# Shaping a minibinder for the surface of CGI-121

The surface that this binder covers on CGI-121, an archaeal kinase binding protein, is mostly helical, with a few loop residues alongside. It mixes nonpolar side chains, including valines and a leucine, with charged glutamates and an arginine.

The target's sequence is: MMIKAYRCDLPVNKDILEKYPGIQVVDSSLLFGLEHIMLAIEKAEYAFESGCNTSANIFVEVLLWASAQRQIKHALEMYGLNGSQDVVVFGAEIPPGFSDAHGMREVEIVLDESRINVLKCAFSITDAELGVVPGRVADALRELICERISLGAVQ

The starting design, an 87-residue minibinder, is: DEDEEEDEDETEEERRKRLKKRAKRKGKKIVKEVEEEDEDIDEEALELKVRYRARKVLIKMLESADPGLHQAIFQAMVGAIDDDDDD

Folding the sequences together gives this model.
Amino acid sequence: MMIKAYRCDLPVNKDILEKYPGIQVVDSSLLFGLEHIMLAIEKAEYAFESGCNTSANIFVEVLLWASAQRQIKHALEMYGLNGSQDVVVFGAEIPPGFSDAHGMREVEIVLDESRINVLKCAFSITDAELGVVPGRVADALRELICERISLGAVQ
Amino acid sequence: DEDEEEDEDETEEERRKRLKKRAKRKGKKIVKEVEEEDEDIDEEALELKVRYRARKVLIKMLESADPGLHQAIFQAMVGAIDDDDDD
Repeated sequence: MMIKAYRCDLPVNKDILEKYPGIQVVDSSLLFGLEHIMLAIEKAEYAFESGCNTSANIFVEVLLWASAQRQIKHALEMYGLNGSQDVVVFGAEIPPGFSDAHGMREVEIVLDESRINVLKCAFSITDAELGVVPGRVADALRELICERISLGAVQ
Repeated sequence: DEDEEEDEDETEEERRKRLKKRAKRKGKKIVKEVEEEDEDIDEEALELKVRYRARKVLIKMLESADPGLHQAIFQAMVGAIDDDDDD
């Protein structure tokens, strides 16, 4: 499984996926890092192995876990491409020349103050909740999101 | 409550009951521990701290339990920390 984060020169929409059935491209604005998608992949693969998957499509199942949502519609609203310039691409192999063909430059996802704020809203995490977790706010936020992902099946 | 060993002949219904009882015990223990650490804790802070610790314990319990038991274990833990059960 290859996973890469990119910054795009031009906005990217869902139509890009029509040419690349072996990969998924998602908006990265609501990811705390590549570890976010890595955990979601792990949960989705286990769900498929256990027969507990909600979607028959592995890429959609990954987004469902990443979102910690119960409905596929809400997961797609969070991570679906819509004029996106910050994206994550994942799949068994990223085609040679993909990034160049689409004006994409590989980047690191930084959990800065702006991203922390949007993630708090997206996952309904309050400052009070963050306050009970020891350590830095960024580490606390990552932990709380991972907990929501891990408990997605029973929530 | 120190009996952590699984019985090889345990039925599925017996395992379900054992794991639910264990989740209730752990939930009540967490509430007591948080209250003892901060004797003047207000109710909102108590709830947040208890839920944070309970989620960590719950995740570990679910990792070792069949998916068919996950909802029962979750509900037992939630019930114990919300004080829905009479002792």

The binder's second helix supplies most of the interface, running from Leu48 against the target's Ala128 to Leu62 against the target's Val154. Its third helix adds Pro67 and Phe74. Each candidate makes a pair of changes to the best design so far and is compared with it. All structures and outcomes here are computed predictions, not measurements.

## 1. Positions 58 and 67

What happens with arginine in place of Leu58 and aspartate in place of Pro67? The leucine rests on the target's Leu151, and the proline on its Cys52.

Result: The candidate is a far poorer predicted binder, with no reliable placement on the target. Both changes put charge at nonpolar contacts, a likely cost, though their effects cannot be separated.

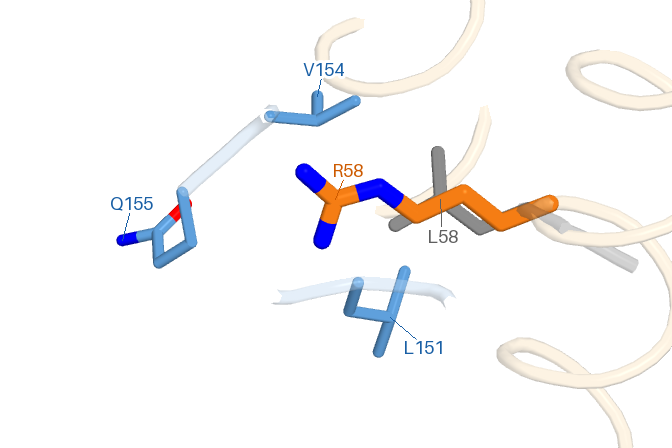
Arginine in place of Leu58, with the old side chain gray, the new one orange, and target residues Leu151, Val154 and Gln155 blue. These views use one predicted model apiece and draw its polar contacts as dashes; the discussion ignores those that don't recur across predictions.

## 2. Positions 71 and 74

How does the third helix fare with valine in place of both Gln71 and Phe74? The glutamine only grazes the target's Val154, while the phenylalanine presses against it.

Result: The modelled interaction gets weaker. Val71 still grazes the target's Val154 and Val74 still meets it, but the binder's Leu58 and Leu62 lose their contacts. The larger side chains may help seat the neighbouring helix.

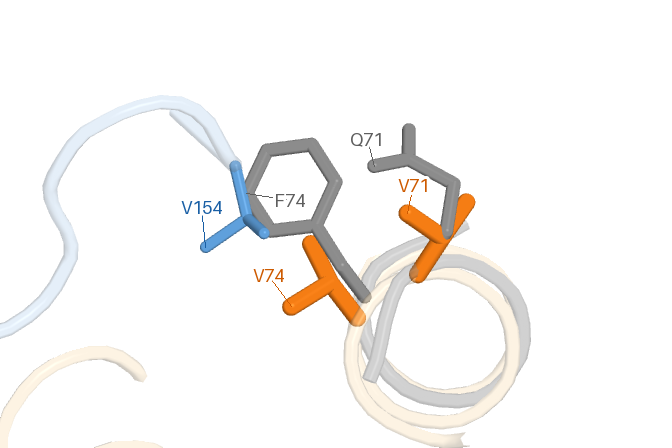
Valine in place of Gln71 and Phe74, beside the target's Val154.

## 3. Positions 48 and 74

The binder's Leu48 lies against the target's Ala128, and Phe74 against its Val154. What comes of lysine in place of Leu48 and methionine in place of Phe74?

Result: Predicted binding is much weaker, and the binder's position becomes uncertain. Lysine's charge plausibly suits the small nonpolar alanine poorly, and losing the aromatic ring may add to the cost.

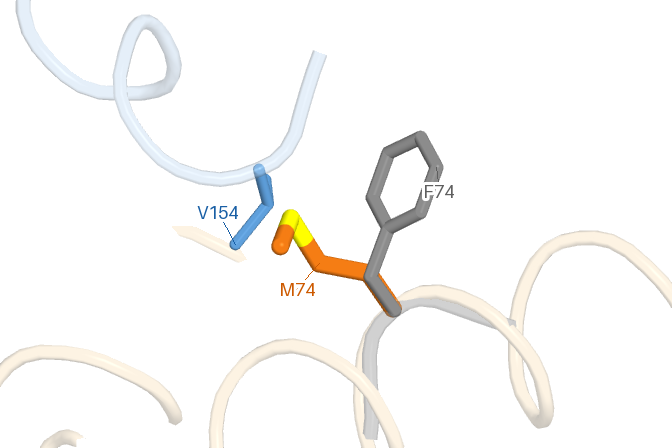
Methionine in place of Phe74, overlaid on the earlier design's pose near the target's Val154.

## 4. Positions 58 and 74

What about methionine in place of Leu58 and leucine in place of Phe74? The original residues contact the target's Leu151 and Val154, respectively.

Result: This is a poorer predicted binder. Both new side chains keep those partners, and the binder's Leu48 also reaches the target's Val132, so the contacts do not explain the decline.

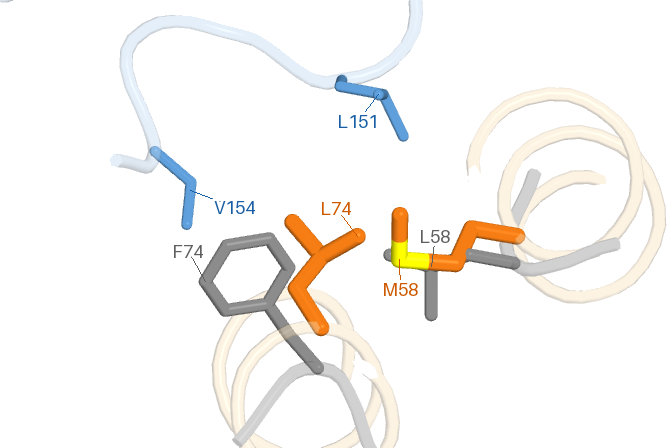
Methionine in place of Leu58 and leucine in place of Phe74, with the target's Leu151 and Val154.

## 5. Positions 52 and 71

The binder's Tyr52 nestles against the target's Val132, Val133, Pro134 and Glu143, hydrogen bonding to that glutamate, while Gln71 brushes the target's Val154. What follows from lysine in place of Tyr52 and methionine in place of Gln71?

Result: The modelled interaction gets far weaker, leaving no dependable bound arrangement. The tyrosine is the likelier loss, since lysine could pair with glutamate but lacks a broad ring to cover the nonpolar residues.

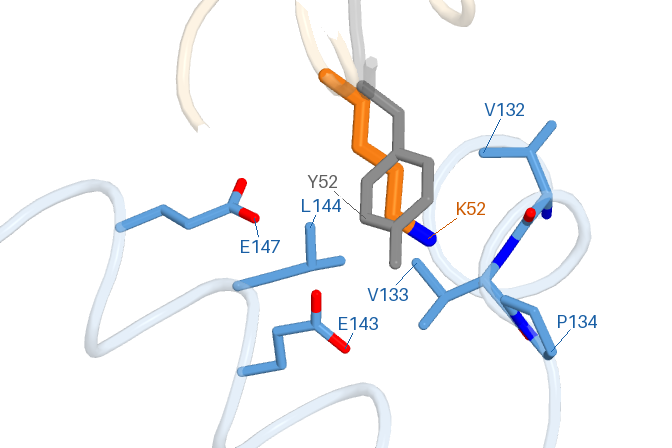
Lysine in place of Tyr52, laid onto the earlier pose beside the target's Val132, Val133, Pro134 and Glu143.

## 6. Positions 56 and 62

What is the effect of leucine in place of Lys56 and glutamate in place of Leu62? The lysine forms a salt bridge with the target's Glu143, and Leu62 touches its Val154.

Result: A much poorer predicted binder emerges, with no clear way to sit on the target. Removing a charge pair and putting an acid beside valine could each contribute.

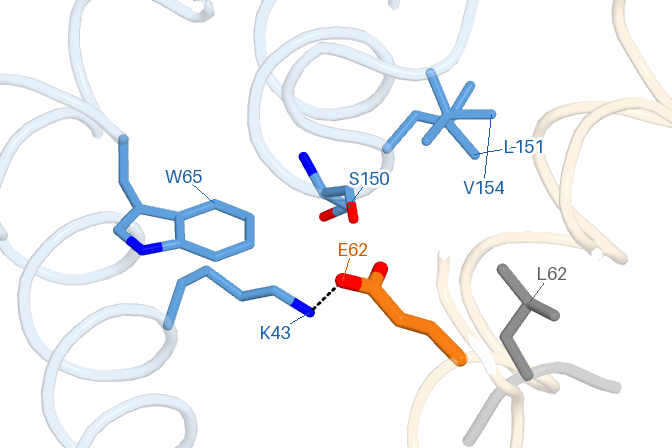
Glutamate in place of Leu62, with target residues including Ser150, Leu151 and Val154.

## 7. Positions 58 and 71

How does the design respond to asparagine in place of Leu58 and lysine in place of Gln71? Leu58 leans on the target's Leu151, whereas Gln71 hardly reaches its Val154.

Result: The modelled interaction is far weaker, and the geometry of the complex is unresolved. Short, polar asparagine is probably a poor partner for leucine, although the added lysine may also matter.

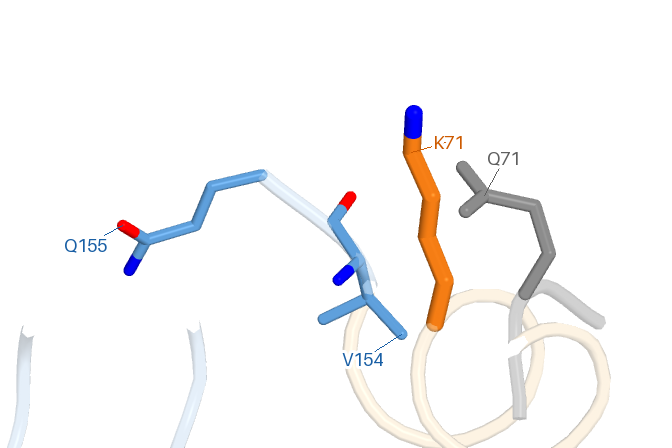
Lysine in place of Gln71, superimposed on the earlier pose near the target's Val154 and Gln155.

## 8. Positions 59 and 74

The binder's Ile59 sits among the target's Glu147, Ser150 and Leu151, and Phe74 meets its Val154. What do serine in place of Ile59 and histidine in place of Phe74 do?

Result: They make a far poorer predicted binder that cannot be placed reliably. Both replacements are smaller and more polar, so they presumably shield less nonpolar surface from water.

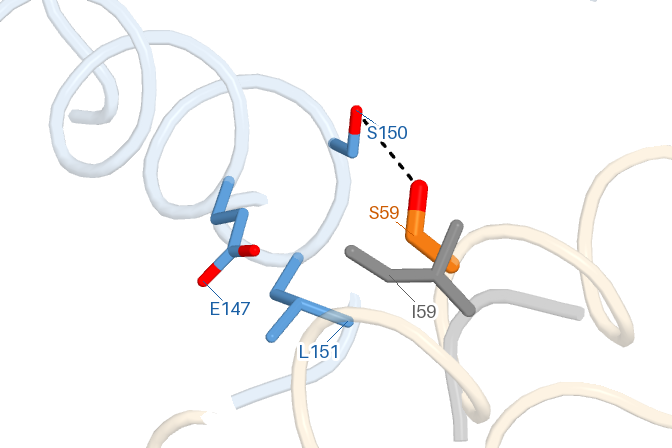
Serine in place of Ile59, with the target's Glu147, Ser150 and Leu151.

## 9. Positions 62 and 74

What if the binder has methionine in place of both Leu62 and Phe74, which share the target's Val154 as a partner?

Result: The computed interaction gets weaker. Both methionines touch that valine and Met62 adds the target's Leu151, which the binder's Leu58 no longer contacts. The target's Val132 also passes from the binder's Tyr52 to Leu48. Flexible methionines may hold this patch less precisely.

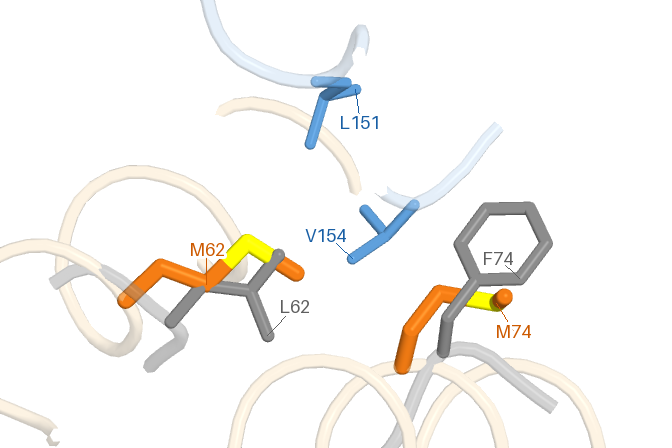
Methionine in place of Leu62 and Phe74, beside the target's Leu151 and Val154.

## 10. Positions 64 and 74

What happens with alanine in place of Ser64 and tyrosine in place of Phe74? The serine, on the second helix, has no steady partner on the target, and the phenylalanine lies against the target's Val154.

Result: This candidate is a better predicted binder, and both changes are carried forward. Tyr74 keeps the target's Val154 and reaches its Gln155, while the target's Val132 shifts from the binder's Tyr52 to Leu48. Tyrosine plausibly preserves the ring's fit while offering a hydroxyl to a polar neighbour. Alanine may also help by favoring a helix.

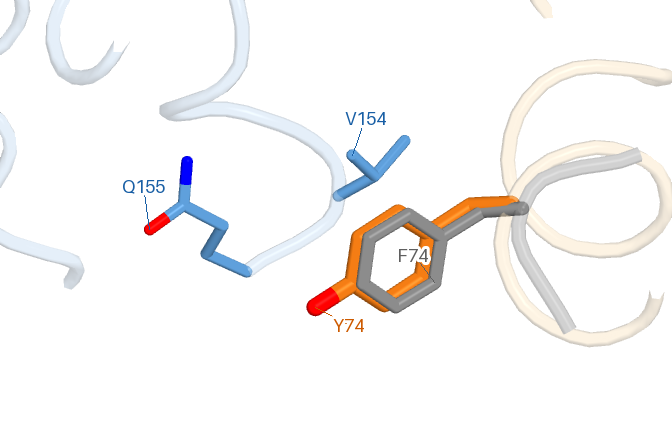
Tyrosine in place of Phe74, with the target's Val154 and Gln155.

## 11. Positions 40 and 55

In the best design so far, Arg55 forms salt bridges with the target's Glu129 and Glu147, touches its Leu151 and lies near its positively charged Arg148. The binder's Asp40, in a loop, makes no lasting target contact. What comes of glycine in place of Asp40 and lysine in place of Arg55?

Result: The modelled interaction gets stronger, and both changes are kept. Lys55 stays against the target's Leu151 and near its Arg148 but lacks the salt bridges, and Gly40 gains no partner. Elsewhere, the binder's Gln71 gains a hydrogen bond to the backbone of the target's Val154. A small shift in seating may outweigh the lost charge pairs.

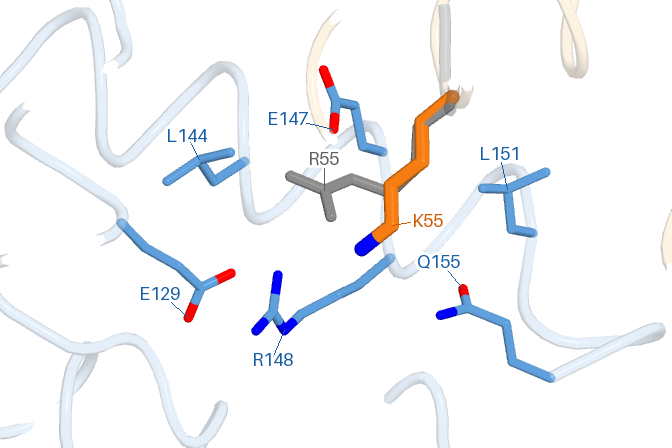
Lysine in place of Arg55, among the target's Glu129, Glu147, Arg148 and Leu151.

## 12. Positions 47 and 63

Neither Glu47 nor Glu63, both on the binder's second helix, consistently touches the target. What follows from glutamine in place of Glu47 and aspartate in place of Glu63?

Result: Predicted binding is about the same, and the changes are not kept. Asp63 forms a salt bridge with the target's Lys43, perhaps gaining little because water already satisfies both charges.

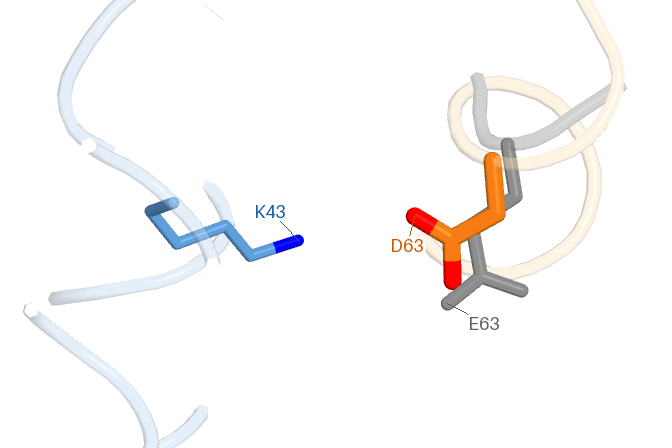
Aspartate in place of Glu63, beside the target's Lys43.

## 13. Positions 52 and 74

How does the binder fare with glutamine in place of Tyr52 and arginine in place of Tyr74? Tyr52 now contacts the target's Val132, Val133, Pro134, Glu143 and Glu147, keeping its hydrogen bond to Glu143. Tyr74 covers the target's Val154 and Gln155.

Result: It becomes a far poorer predicted binder, with no trustworthy bound structure. Both replacements can hydrogen bond, which suggests that polar groups cannot stand in for the flat rings.

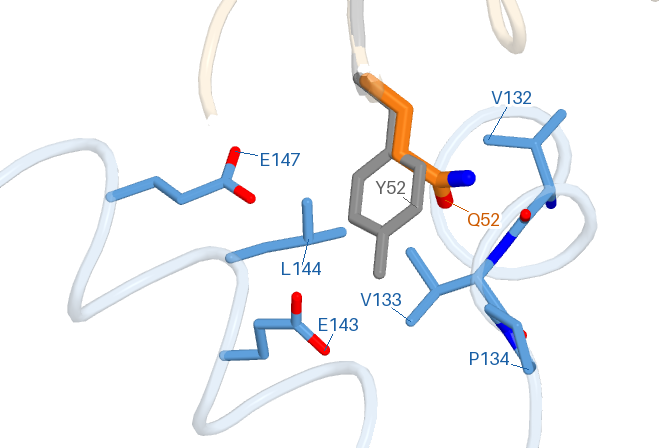
Glutamine in place of Tyr52, overlaid on the earlier pose with the target's Val132, Pro134, Glu143 and Glu147.

## 14. Positions 48 and 55

What about phenylalanine in place of Leu48 and arginine in place of Lys55? The leucine touches the target's Ala128 and Val132, and the lysine rests on its Leu151, near its Arg148.

Result: The modelled interaction weakens despite added contacts. Phe48 also reaches the target's Glu129, and Arg55 restores the salt bridges to the target's Glu129 and Glu147, still close to its Arg148. These contacts leave the outcome unexplained.

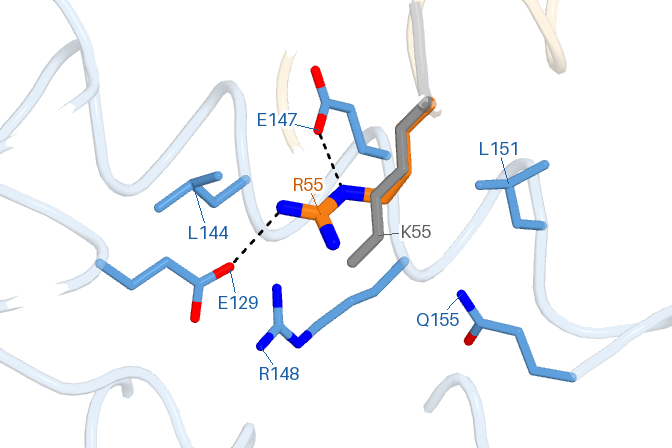
Arginine in place of Lys55, with the target's Glu129, Glu147, Arg148 and Leu151.

## 15. Positions 44 and 74

The binder's Glu44, on the second helix, has no regular target contact, while Tyr74 meets the target's Val154 and Gln155. What do alanine in place of Glu44 and valine in place of Tyr74 do?

Result: The candidate is a much poorer predicted binder. Val74 touches only the target's Val154, and the binder's Leu62 and Gln71 lose their hold on that residue, hydrogen bond included. The missing ring is the likelier cause, echoing candidate 2.

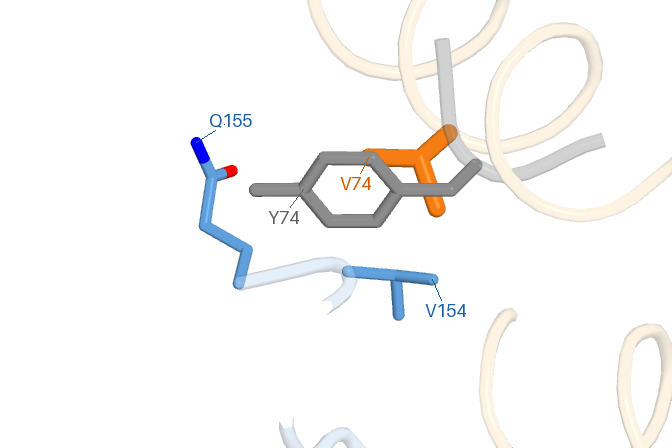
Valine in place of Tyr74, near the target's Val154 and Gln155.

## 16. Positions 48 and 67

What is the effect of serine in place of Leu48 and phenylalanine in place of Pro67? Leu48 lies on the target's Ala128 and Val132, and Pro67 on its Tyr46 and Cys52.

Result: The computed interaction gets far weaker, and no convincing placement remains. Serine gives up nonpolar bulk, while phenylalanine may crowd a spot suited to compact proline.

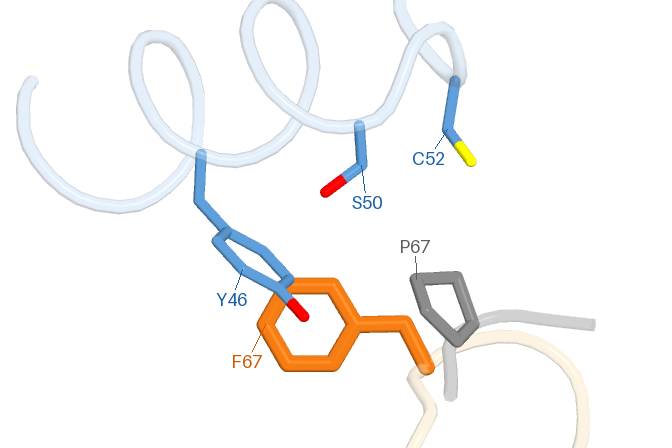
Phenylalanine in place of Pro67, laid onto the earlier pose beside the target's Tyr46, Ser50 and Cys52.

## 17. Positions 62 and 74

What happens with valine in place of Leu62 and tryptophan in place of Tyr74? Both original residues touch the target's Val154, and the tyrosine also meets its Gln155.

Result: This is a far poorer predicted binder. Trp74 keeps both partners, but Val62 has no steady contact, and the binder's Gln71 loses its packing and hydrogen bond with the target's Val154. Valine may be too short, tryptophan too bulky, or both.

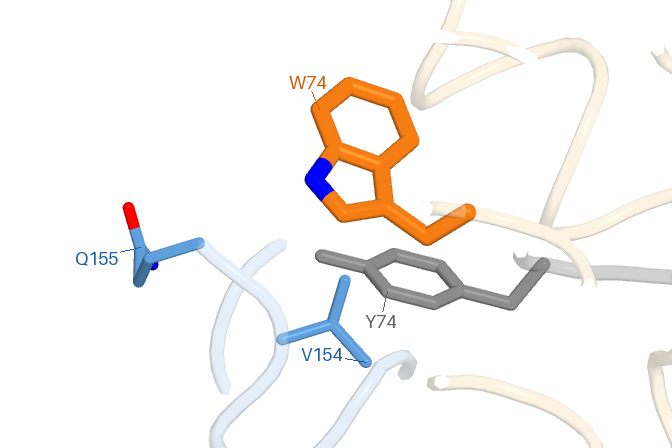
Tryptophan in place of Tyr74, with the target's Val154 and Gln155.

## What this target wants

The best design overall is candidate 11, which carries Gly40, Lys55, Ala64 and Tyr74. It is a far better predicted binder than the starting design, and its interface is modelled with confidence.

Its sequence is: DEDEEEDEDETEEERRKRLKKRAKRKGKKIVKEVEEEDEGIDEEALELKVRYRAKKVLIKMLEAADPGLHQAIYQAMVGAIDDDDDD

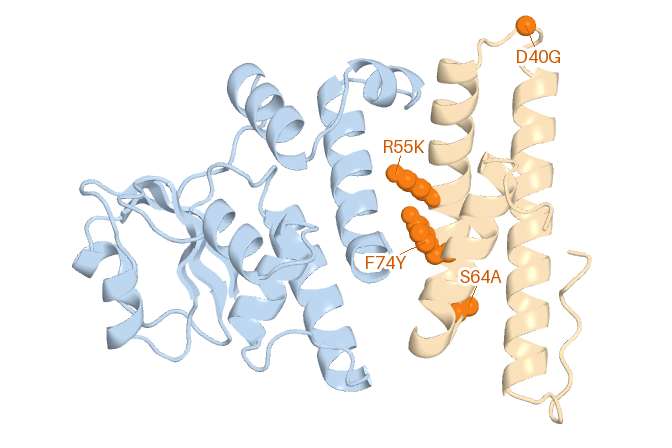
The whole final complex, with the target pale blue, the binder pale orange, and side chains that differ from the start as orange spheres.

Because the changes came in pairs, preferences at single positions are inferences. The predictions favor a nonpolar stripe along the binder's second helix: Leu48 on the target's Ala128 and Val132, Leu58 and Ile59 on its Leu151, and Leu62 on its Val154. Within that stripe, Tyr52 combines a broad ring with a hydrogen bond to the target's Glu143, and lysine appears preferable to arginine at binder position 55.

On the third helix, the predictions favor compact Pro67 against the target's Tyr46 and Cys52, Gln71 hydrogen bonding to the target's backbone, and tyrosine at position 74 across its Val154 and Gln155. Extra salt bridges bring no dependable predicted gain. The changes to avoid, on this evidence, are those that put charged or small polar residues at the nonpolar contacts, shorten those side chains, or replace either tyrosine.